# Reading the interface of a minibinder against a TOPRIM domain

The starting design was an 81-residue helical minibinder aimed at an OLD protein-like TOPRIM domain-containing protein from Streptomycetaceae. All structures and outcomes here were computed, and none was checked by experiment.

Target: MAETSAFREAVGGRANGGPGERARELAGRLGVRAAVLLEGLSDLAAVETLAARQGRDLAAEGVCVVQMAGAMNVGRYALTLGPPGLGLRLTGLCDIRERPFYERGFGRAGAPADAVFACSADLEDELIRALGTARVEELVHAEGDDRAWQTFLRQPAQLGRPRPQQLRRFLGTKKGRKIRYGHLLVEALGPGQVPAPLTHLFASL

Starting binder: MSPELRRALEELEKFLERNPDAAEFLLNMARNSPESPADIMERFAEKGGDGEMFERIAKSMRRNPEDVDALMRFLERMRRR

Computed backbone of the complex, before any changes:
Amino acid sequence: MAETSAFREAVGGRANGGPGERARELAGRLGVRAAVLLEGLSDLAAVETLAARQGRDLAAEGVCVVQMAGAMNVGRYALTLGPPGLGLRLTGLCDIRERPFYERGFGRAGAPADAVFACSADLEDELIRALGTARVEELVHAEGDDRAWQTFLRQPAQLGRPRPQQLRRFLGTKKGRKIRYGHLLVEALGPGQVPAPLTHLFASL
Amino acid sequence: MSPELRRALEELEKFLERNPDAAEFLLNMARNSPESPADIMERFAEKGGDGEMFERIAKSMRRNPEDVDALMRFLERMRRR
Repeated sequence: MAETSAFREAVGGRANGGPGERARELAGRLGVRAAVLLEGLSDLAAVETLAARQGRDLAAEGVCVVQMAGAMNVGRYALTLGPPGLGLRLTGLCDIRERPFYERGFGRAGAPADAVFACSADLEDELIRALGTARVEELVHAEGDDRAWQTFLRQPAQLGRPRPQQLRRFLGTKKGRKIRYGHLLVEALGPGQVPAPLTHLFASL
Repeated sequence: MSPELRRALEELEKFLERNPDAAEFLLNMARNSPESPADIMERFAEKGGDGEMFERIAKSMRRNPEDVDALMRFLERMRRR
């Protein structure tokens, strides 16, 4: 766990122009063979939660899950982690509208485009649709967010907006909430409810 | 363009210099999406990292409609570099 966090930090530093020796050293010590490129911390929480639910230890499998703080950084991360850099096999999860950008970044790094998996809109939308809005509202109540949720719903901008979109926006109003629900939504999935992009991503590992 | 947008574009320029093809990507999203350019920037603000920059751009365009055209011209210039 601590070495995984150190590796992610070293990769982020390298991707932004810093020294690369620590990332290479840690990749060797951890036995990293593949990287999963994710846009943000909520995606990271979701993927790590799904791995745990499946009884998989991705680190032991040589898979490092990395968040990039936004899709537009994919080119730098792909160069750092992929064939020109650490030589890792690359895979990624993105929003459908970002797919051409991810594929170009992977291509610049010599990684195959078919290793990029896309959500129909975004990951939060996939999870809300999989669980259904009633179930997500139950999680909001159980997490103690009901007062904030009701206040949010009274905003004029929320009137007339479909409930799934209201929930998606509410979860995104605070970074900590977005991350917590990345974990909580995946934890709540029943058998057969895992969204296809996540299923395909995990099958590729 | 508004002073708010001008300041945010200084940050955006540095961001685009670090990220090849990002100017073209943003331009294509803004031109081809049914969402408004302000809503698109707000969605990128939700991703973390450079979120405050994208939020300021979104707010600027909502407050000053002429800022939409200014952003598009800026992105076009950056794409050509």

The binder's F15, A22, F25, L26, F44 and F54 gathered around target M72, with A22 and F25 also meeting target F101. Around this hydrophobic patch, binder D21, E35, E42 and E46 formed salt bridges with target arginines. Each mutant was made from, and compared with, the best design so far, called the template.

## 1. M to L at position 61

Binder M61, in helix 4, had no lasting contact with the target. With leucine installed, the mutant was predicted to be about an equivalent binder, and the template stayed. Leucine made no contact either, as might be expected of a conservative swap outside the interface.

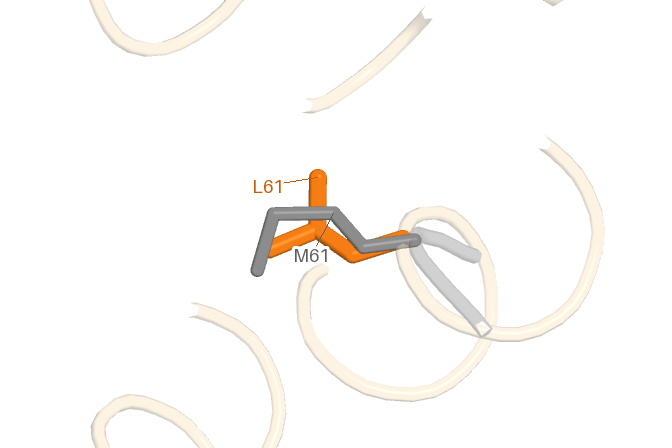
The swap of M to L at position 61, with no target residue near enough to draw; close-ups show old side chains in gray, new ones in orange and target residues in blue. These views use one predicted model apiece and draw its polar contacts as dashes; the discussion ignores those that don't recur across predictions.

## 2. R to P at position 18, A to V at 22, E to N at 24

Binder R18 sat near the like-charged target R76, A22 lay against target M72 and F101, and E24 had no regular partner. Predicted affinity went down sharply, and no reliable pose emerged. Proline may have disrupted helix 1, or valine crowded the patch, but the effects could not be separated.

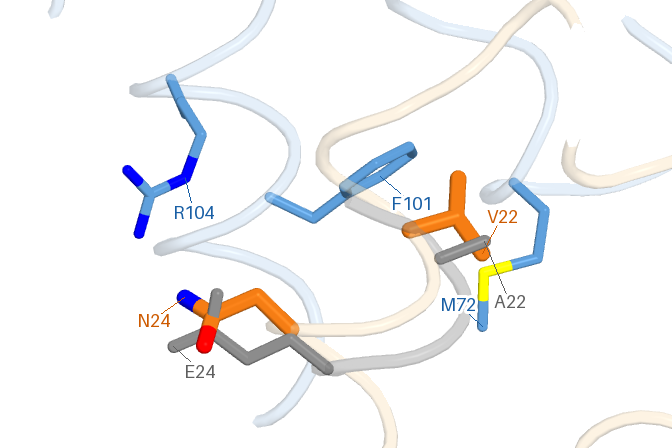
A to V at position 22 and E to N at 24, with target M72, F101 and R104.

## 3. E to L at position 35

Binder E35, in a loop, formed a salt bridge with target R97. The mutant was predicted to bind worse. Leucine found no partner, so the lost charge pair was the likely cost.

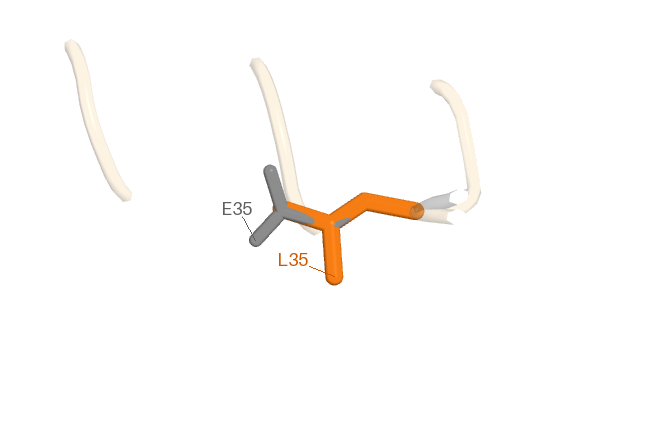
E to L at position 35, with the old binder laid onto the new pose and no target residue in range.

## 4. F to L at position 25

Binder F25, in helix 2, rested on target M72, E98 and F101. After the swap, the binder showed a large loss in predicted affinity and could not be placed with confidence. In this template, the smaller leucine perhaps left the patch underfilled.

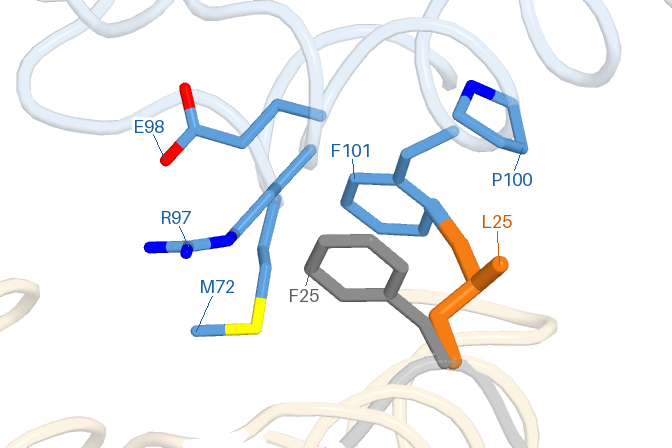
F to L at position 25, with target M72, R97, E98, P100 and F101.

## 5. E to Y at position 35, E to A at 42, K to S at 47

Binder E35, E42 and K47 formed salt bridges with target R97, R169 and E39, respectively. The mutant was likely a far poorer binder, with no dependable pose. Stripping these charges together plausibly cost too much pairing, though no one swap could be blamed.

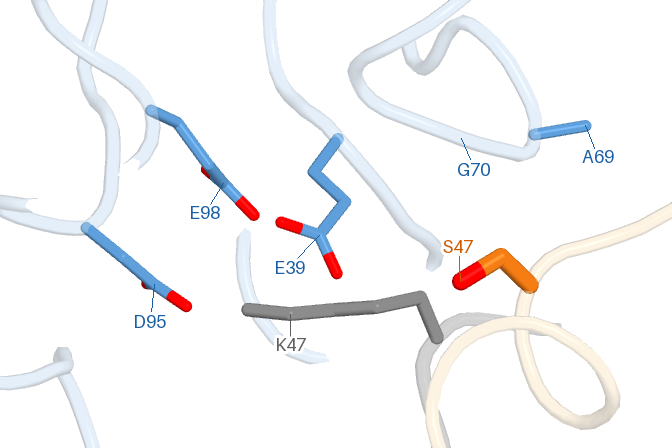
K to S at position 47, with target E39, A69, G70, D95 and E98.

## 6. F to L at position 25, R to Y at 43, M to L at 61

Binder F25 lay on the hydrophobic patch, and M61 was outside the interface. Binder R43, in helix 3, paired with target D122 but sat close to target R97 and R168. Predicted affinity stood above the template's, and all three swaps were carried forward.

Y43 hydrogen-bonded to target D95 and E98 and leaned on R97. L25 met target P100, F101 and R104, while L61 remained free. Binder L26, M29 and F44 gained contact with target F101, although A22 left the patch and K47 lost its salt bridge to target E39.

Since L25 alone had hurt and L61 alone had changed little, tyrosine probably made the difference, relieving repulsion and allowing a fit that suited leucine. It was never tried alone, however.

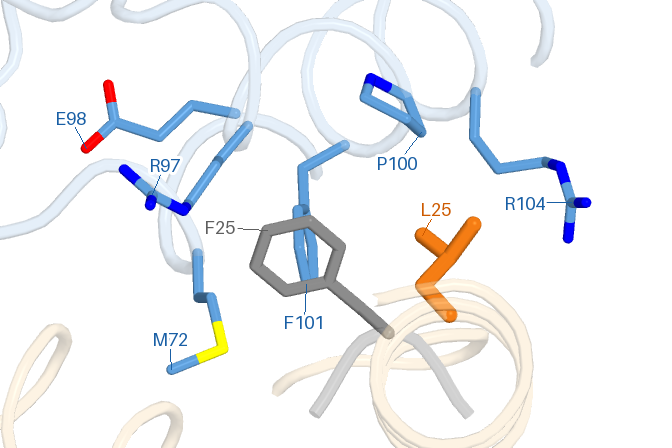
F to L at position 25, with target M72, R97, E98, P100, F101 and R104.

## 7. E to R at position 17

Binder E17, in helix 1, had no stable target contact. With arginine installed, the mutant was predicted to be an inferior binder. Arginine made none either, so contacts did not explain the result. Added positive charge may have been unwelcome near an arginine-rich surface.

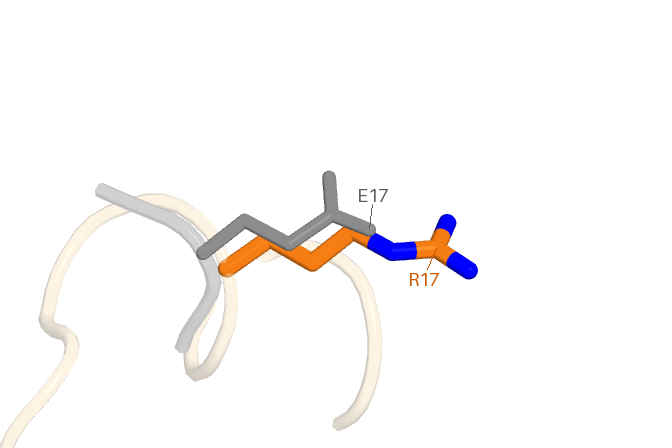
E to R at position 17, with no target residue close enough to show.

## 8. D to S at position 21, E to I at 46, G to A at 48

Binder D21 formed salt bridges with target R104 and R108. Binder E46 only grazed target K178, and G48 brushed target E39, A69 and G70. Predicted affinity fell steeply, leaving no convincing pose. Losing the aspartate was a plausible cause, but the other swaps could have contributed.

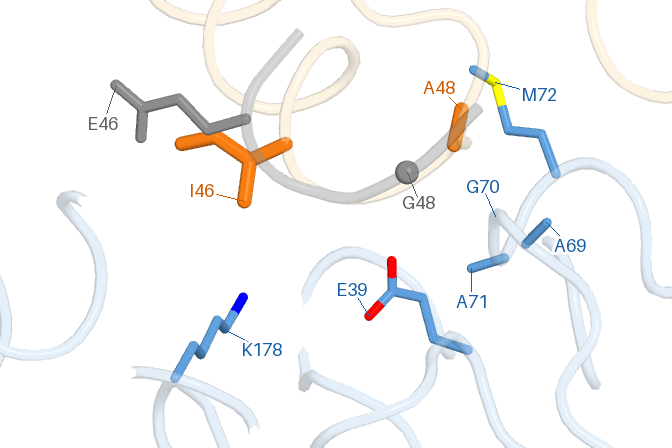
E to I at position 46 and G to A at 48, laid onto the earlier pose, with target E39, A69, G70, A71, M72 and K178.

## 9. L to Q at position 25

Binder L25 nestled against target P100, F101 and R104. The mutant was predicted to bind much worse, and its placement was uncertain. A polar amide probably suited the proline and phenylalanine rings poorly.

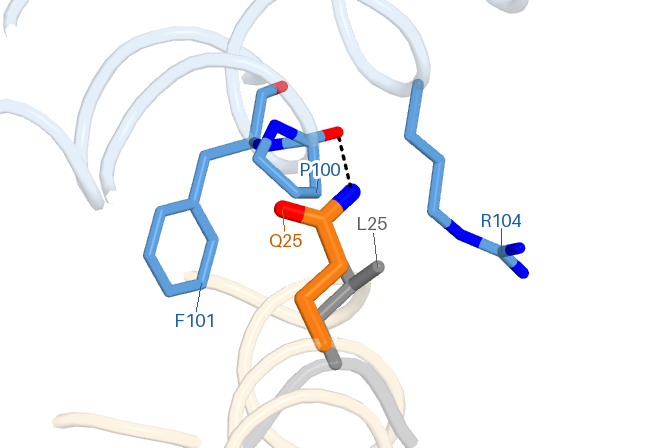
L to Q at position 25, with target P100, F101 and R104.

## 10. F to V at position 15, F to M at 44, G to F at 49

Binder F15 touched target M72, F44 touched target M72 and F101, and G49 made a backbone hydrogen bond with target A69. After these swaps, the binder showed a large loss in predicted affinity.

V15 no longer reached the target, M44 kept only M72, and F49 met M72 but lost the backbone bond. Binder E42 gained a salt bridge to target R169, and Y43 gained contact with target D95. Those gains apparently could not offset the thinner packing and lost bond.

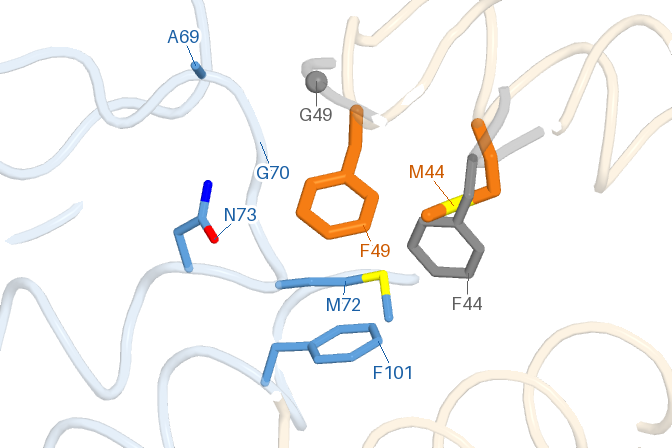
G to F at position 49 and F to M at 44, with target A69, G70, M72, N73 and F101.

## 11. D to E at position 21

Binder D21, in helix 2, lay against and paired with target R104 and R108. The glutamate mutant was likely a far poorer binder, with no trustworthy pose. The charge was unchanged, which suggested that the extra methylene put the carboxylate out of position.

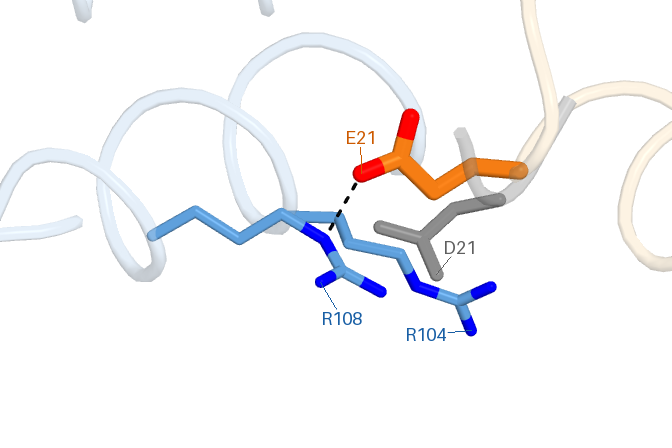
D to E at position 21, with target R104 and R108.

## 12. E to K at position 35

Binder E35 still paired with target R97. Predicted affinity stood far below the template's, and the pose was unresolved. Lysine presumably turned attraction into repulsion, consistent with a larger drop than the uncharged leucine had caused.

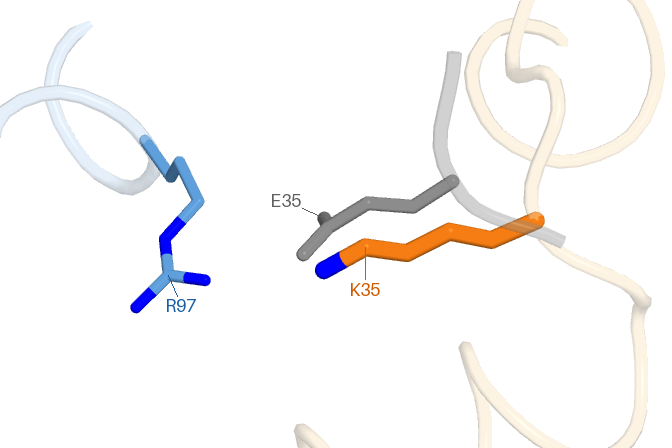
E to K at position 35, with target R97.

## 13. Y to Q at position 43

Binder Y43 hydrogen-bonded to target D95 and E98 while resting on R97. With glutamine installed, the mutant was predicted to be a much weaker binder and had no reliable pose. Glutamine can hydrogen-bond too, but probably lacked the ring's reach and flat packing surface.

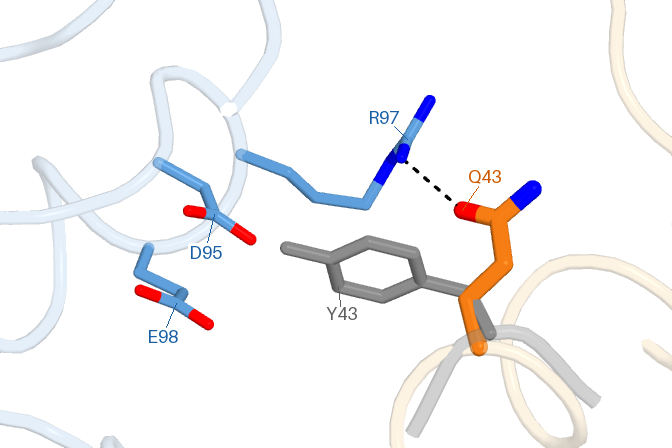
Y to Q at position 43, with target D95, R97 and E98.

## 14. N to D at position 28

Binder N28, in helix 2, had no persistent target contact. Predicted affinity went up, and this mutant became the template. Aspartate also had no partner, and binder M29 lost contact with target F101, so contacts did not account for the gain. Longer-range attraction to the target's arginines was one possibility.

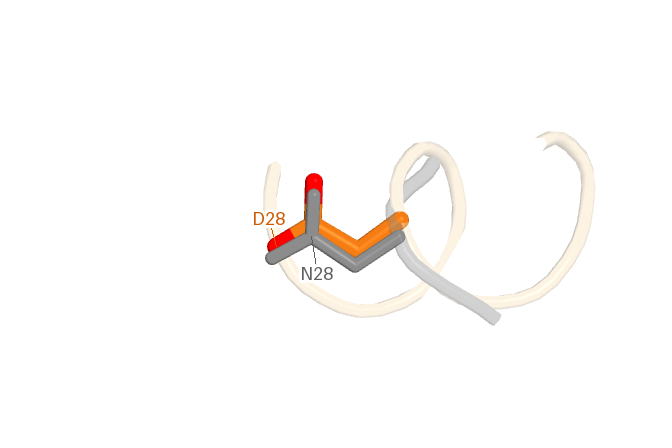
N to D at position 28, with no target residue near enough to draw.

## 15. L to I at position 26, E to Y at 35, Y to R at 43

Binder L26 sat on target M72 and F101, E35 paired with target R97, and Y43 engaged target D95, R97 and E98. The mutant was predicted to bind far worse and could not be placed reliably. Removing an acid while restoring a positive charge near R97 probably hurt, though isoleucine's share was unknown.

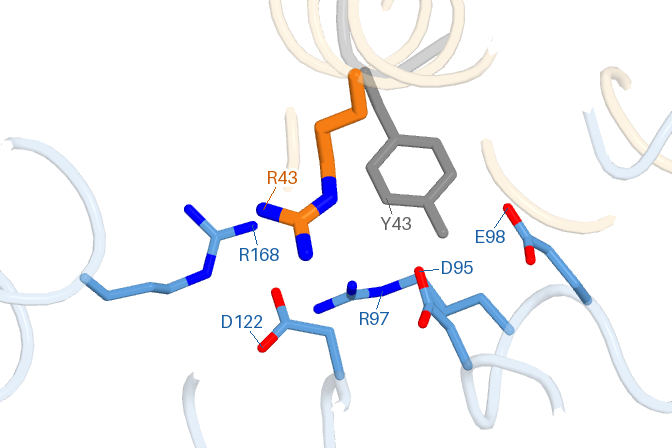
Y to R at position 43, with target D95, R97, E98, D122 and R168.

## 16. F to L at position 15

Binder F15, in helix 1, pressed against target M72. After the swap, the binder showed a large gain in predicted affinity, and the mutant became the template.

Leucine kept that contact. Binder N19 and A22 now met target M72 too, and N19 gained a hydrogen bond to target N73. The slimmer side chain likely let its neighbours settle closer while still reaching M72, which valine had not done in mutant 10.

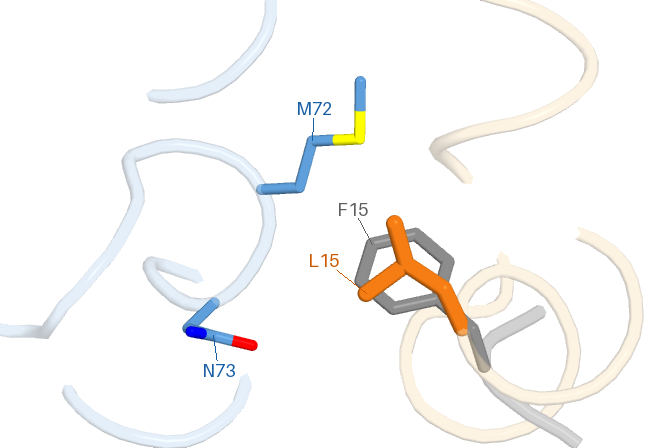
F to L at position 15, with target M72 and N73.

## 17. A to R at position 22, E to R at 42, F to M at 44

Binder A22 touched target M72, E42 paired with target R169, and F44 lay on target M72 and F101. The mutant was likely a far poorer binder, with no credible pose, so the template stayed. Crowding at 22, repulsion at 42 and weaker packing at 44 were all possible causes.

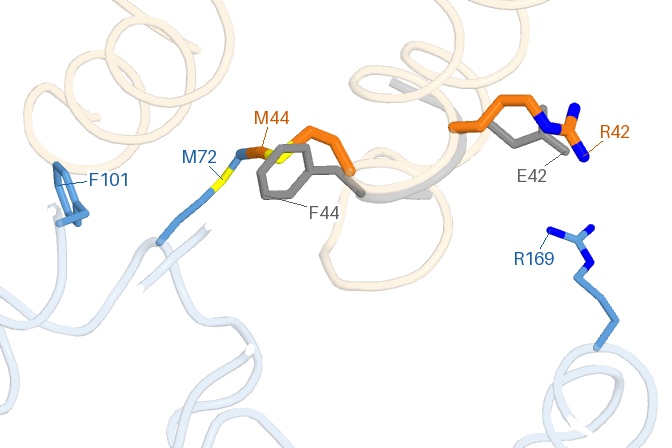
F to M at position 44 and E to R at 42, with target M72, F101 and R169.

## What this target wants

The best design was mutant 16, with a confidently modelled interface and predicted binding far better than the start. It carried F to L at positions 15 and 25, N to D at 28, R to Y at 43 and M to L at 61.

Final binder: MSPELRRALEELEKLLERNPDAAELLLDMARNSPESPADIMEYFAEKGGDGEMFERIAKSLRRNPEDVDALMRFLERMRRR

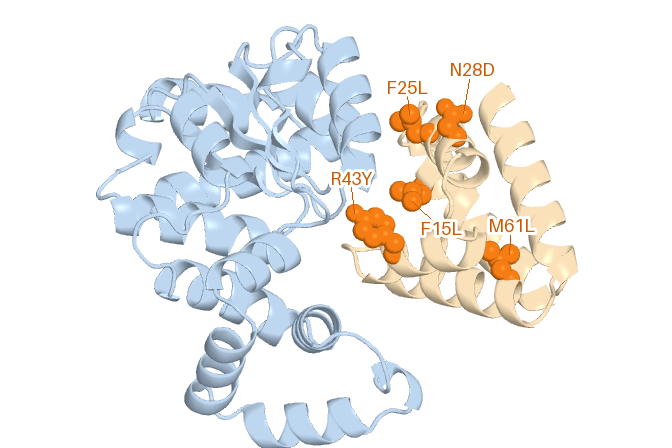
The final complex, with the target in pale blue, the binder in pale orange and side chains that differ from the start as orange spheres.

The predictions favored a close hydrophobic fit around target M72 and F101, supplied by binder L15, A22, L25, L26, F44 and F54. Leucine beat phenylalanine at 15, while leucine at 25 did well only alongside Y43. That tyrosine offered a hydroxyl for target D95 and E98 and a ring for R97. Binder N19 added hydrogen bonds to target N73 and R76.

Around the rim, the predictions favored acids in the binder: aspartate specifically at 21 for target R104 and R108, glutamate at 35 for R97, and an aspartate at 28 that made no direct contact. Binder E24, E42 and E46 also paired with target arginines, though none was tested alone.

The predictions disfavored new positive charge at binder positions 17 and 35, glutamine at 25 or 43, and even a slightly longer acid at 21.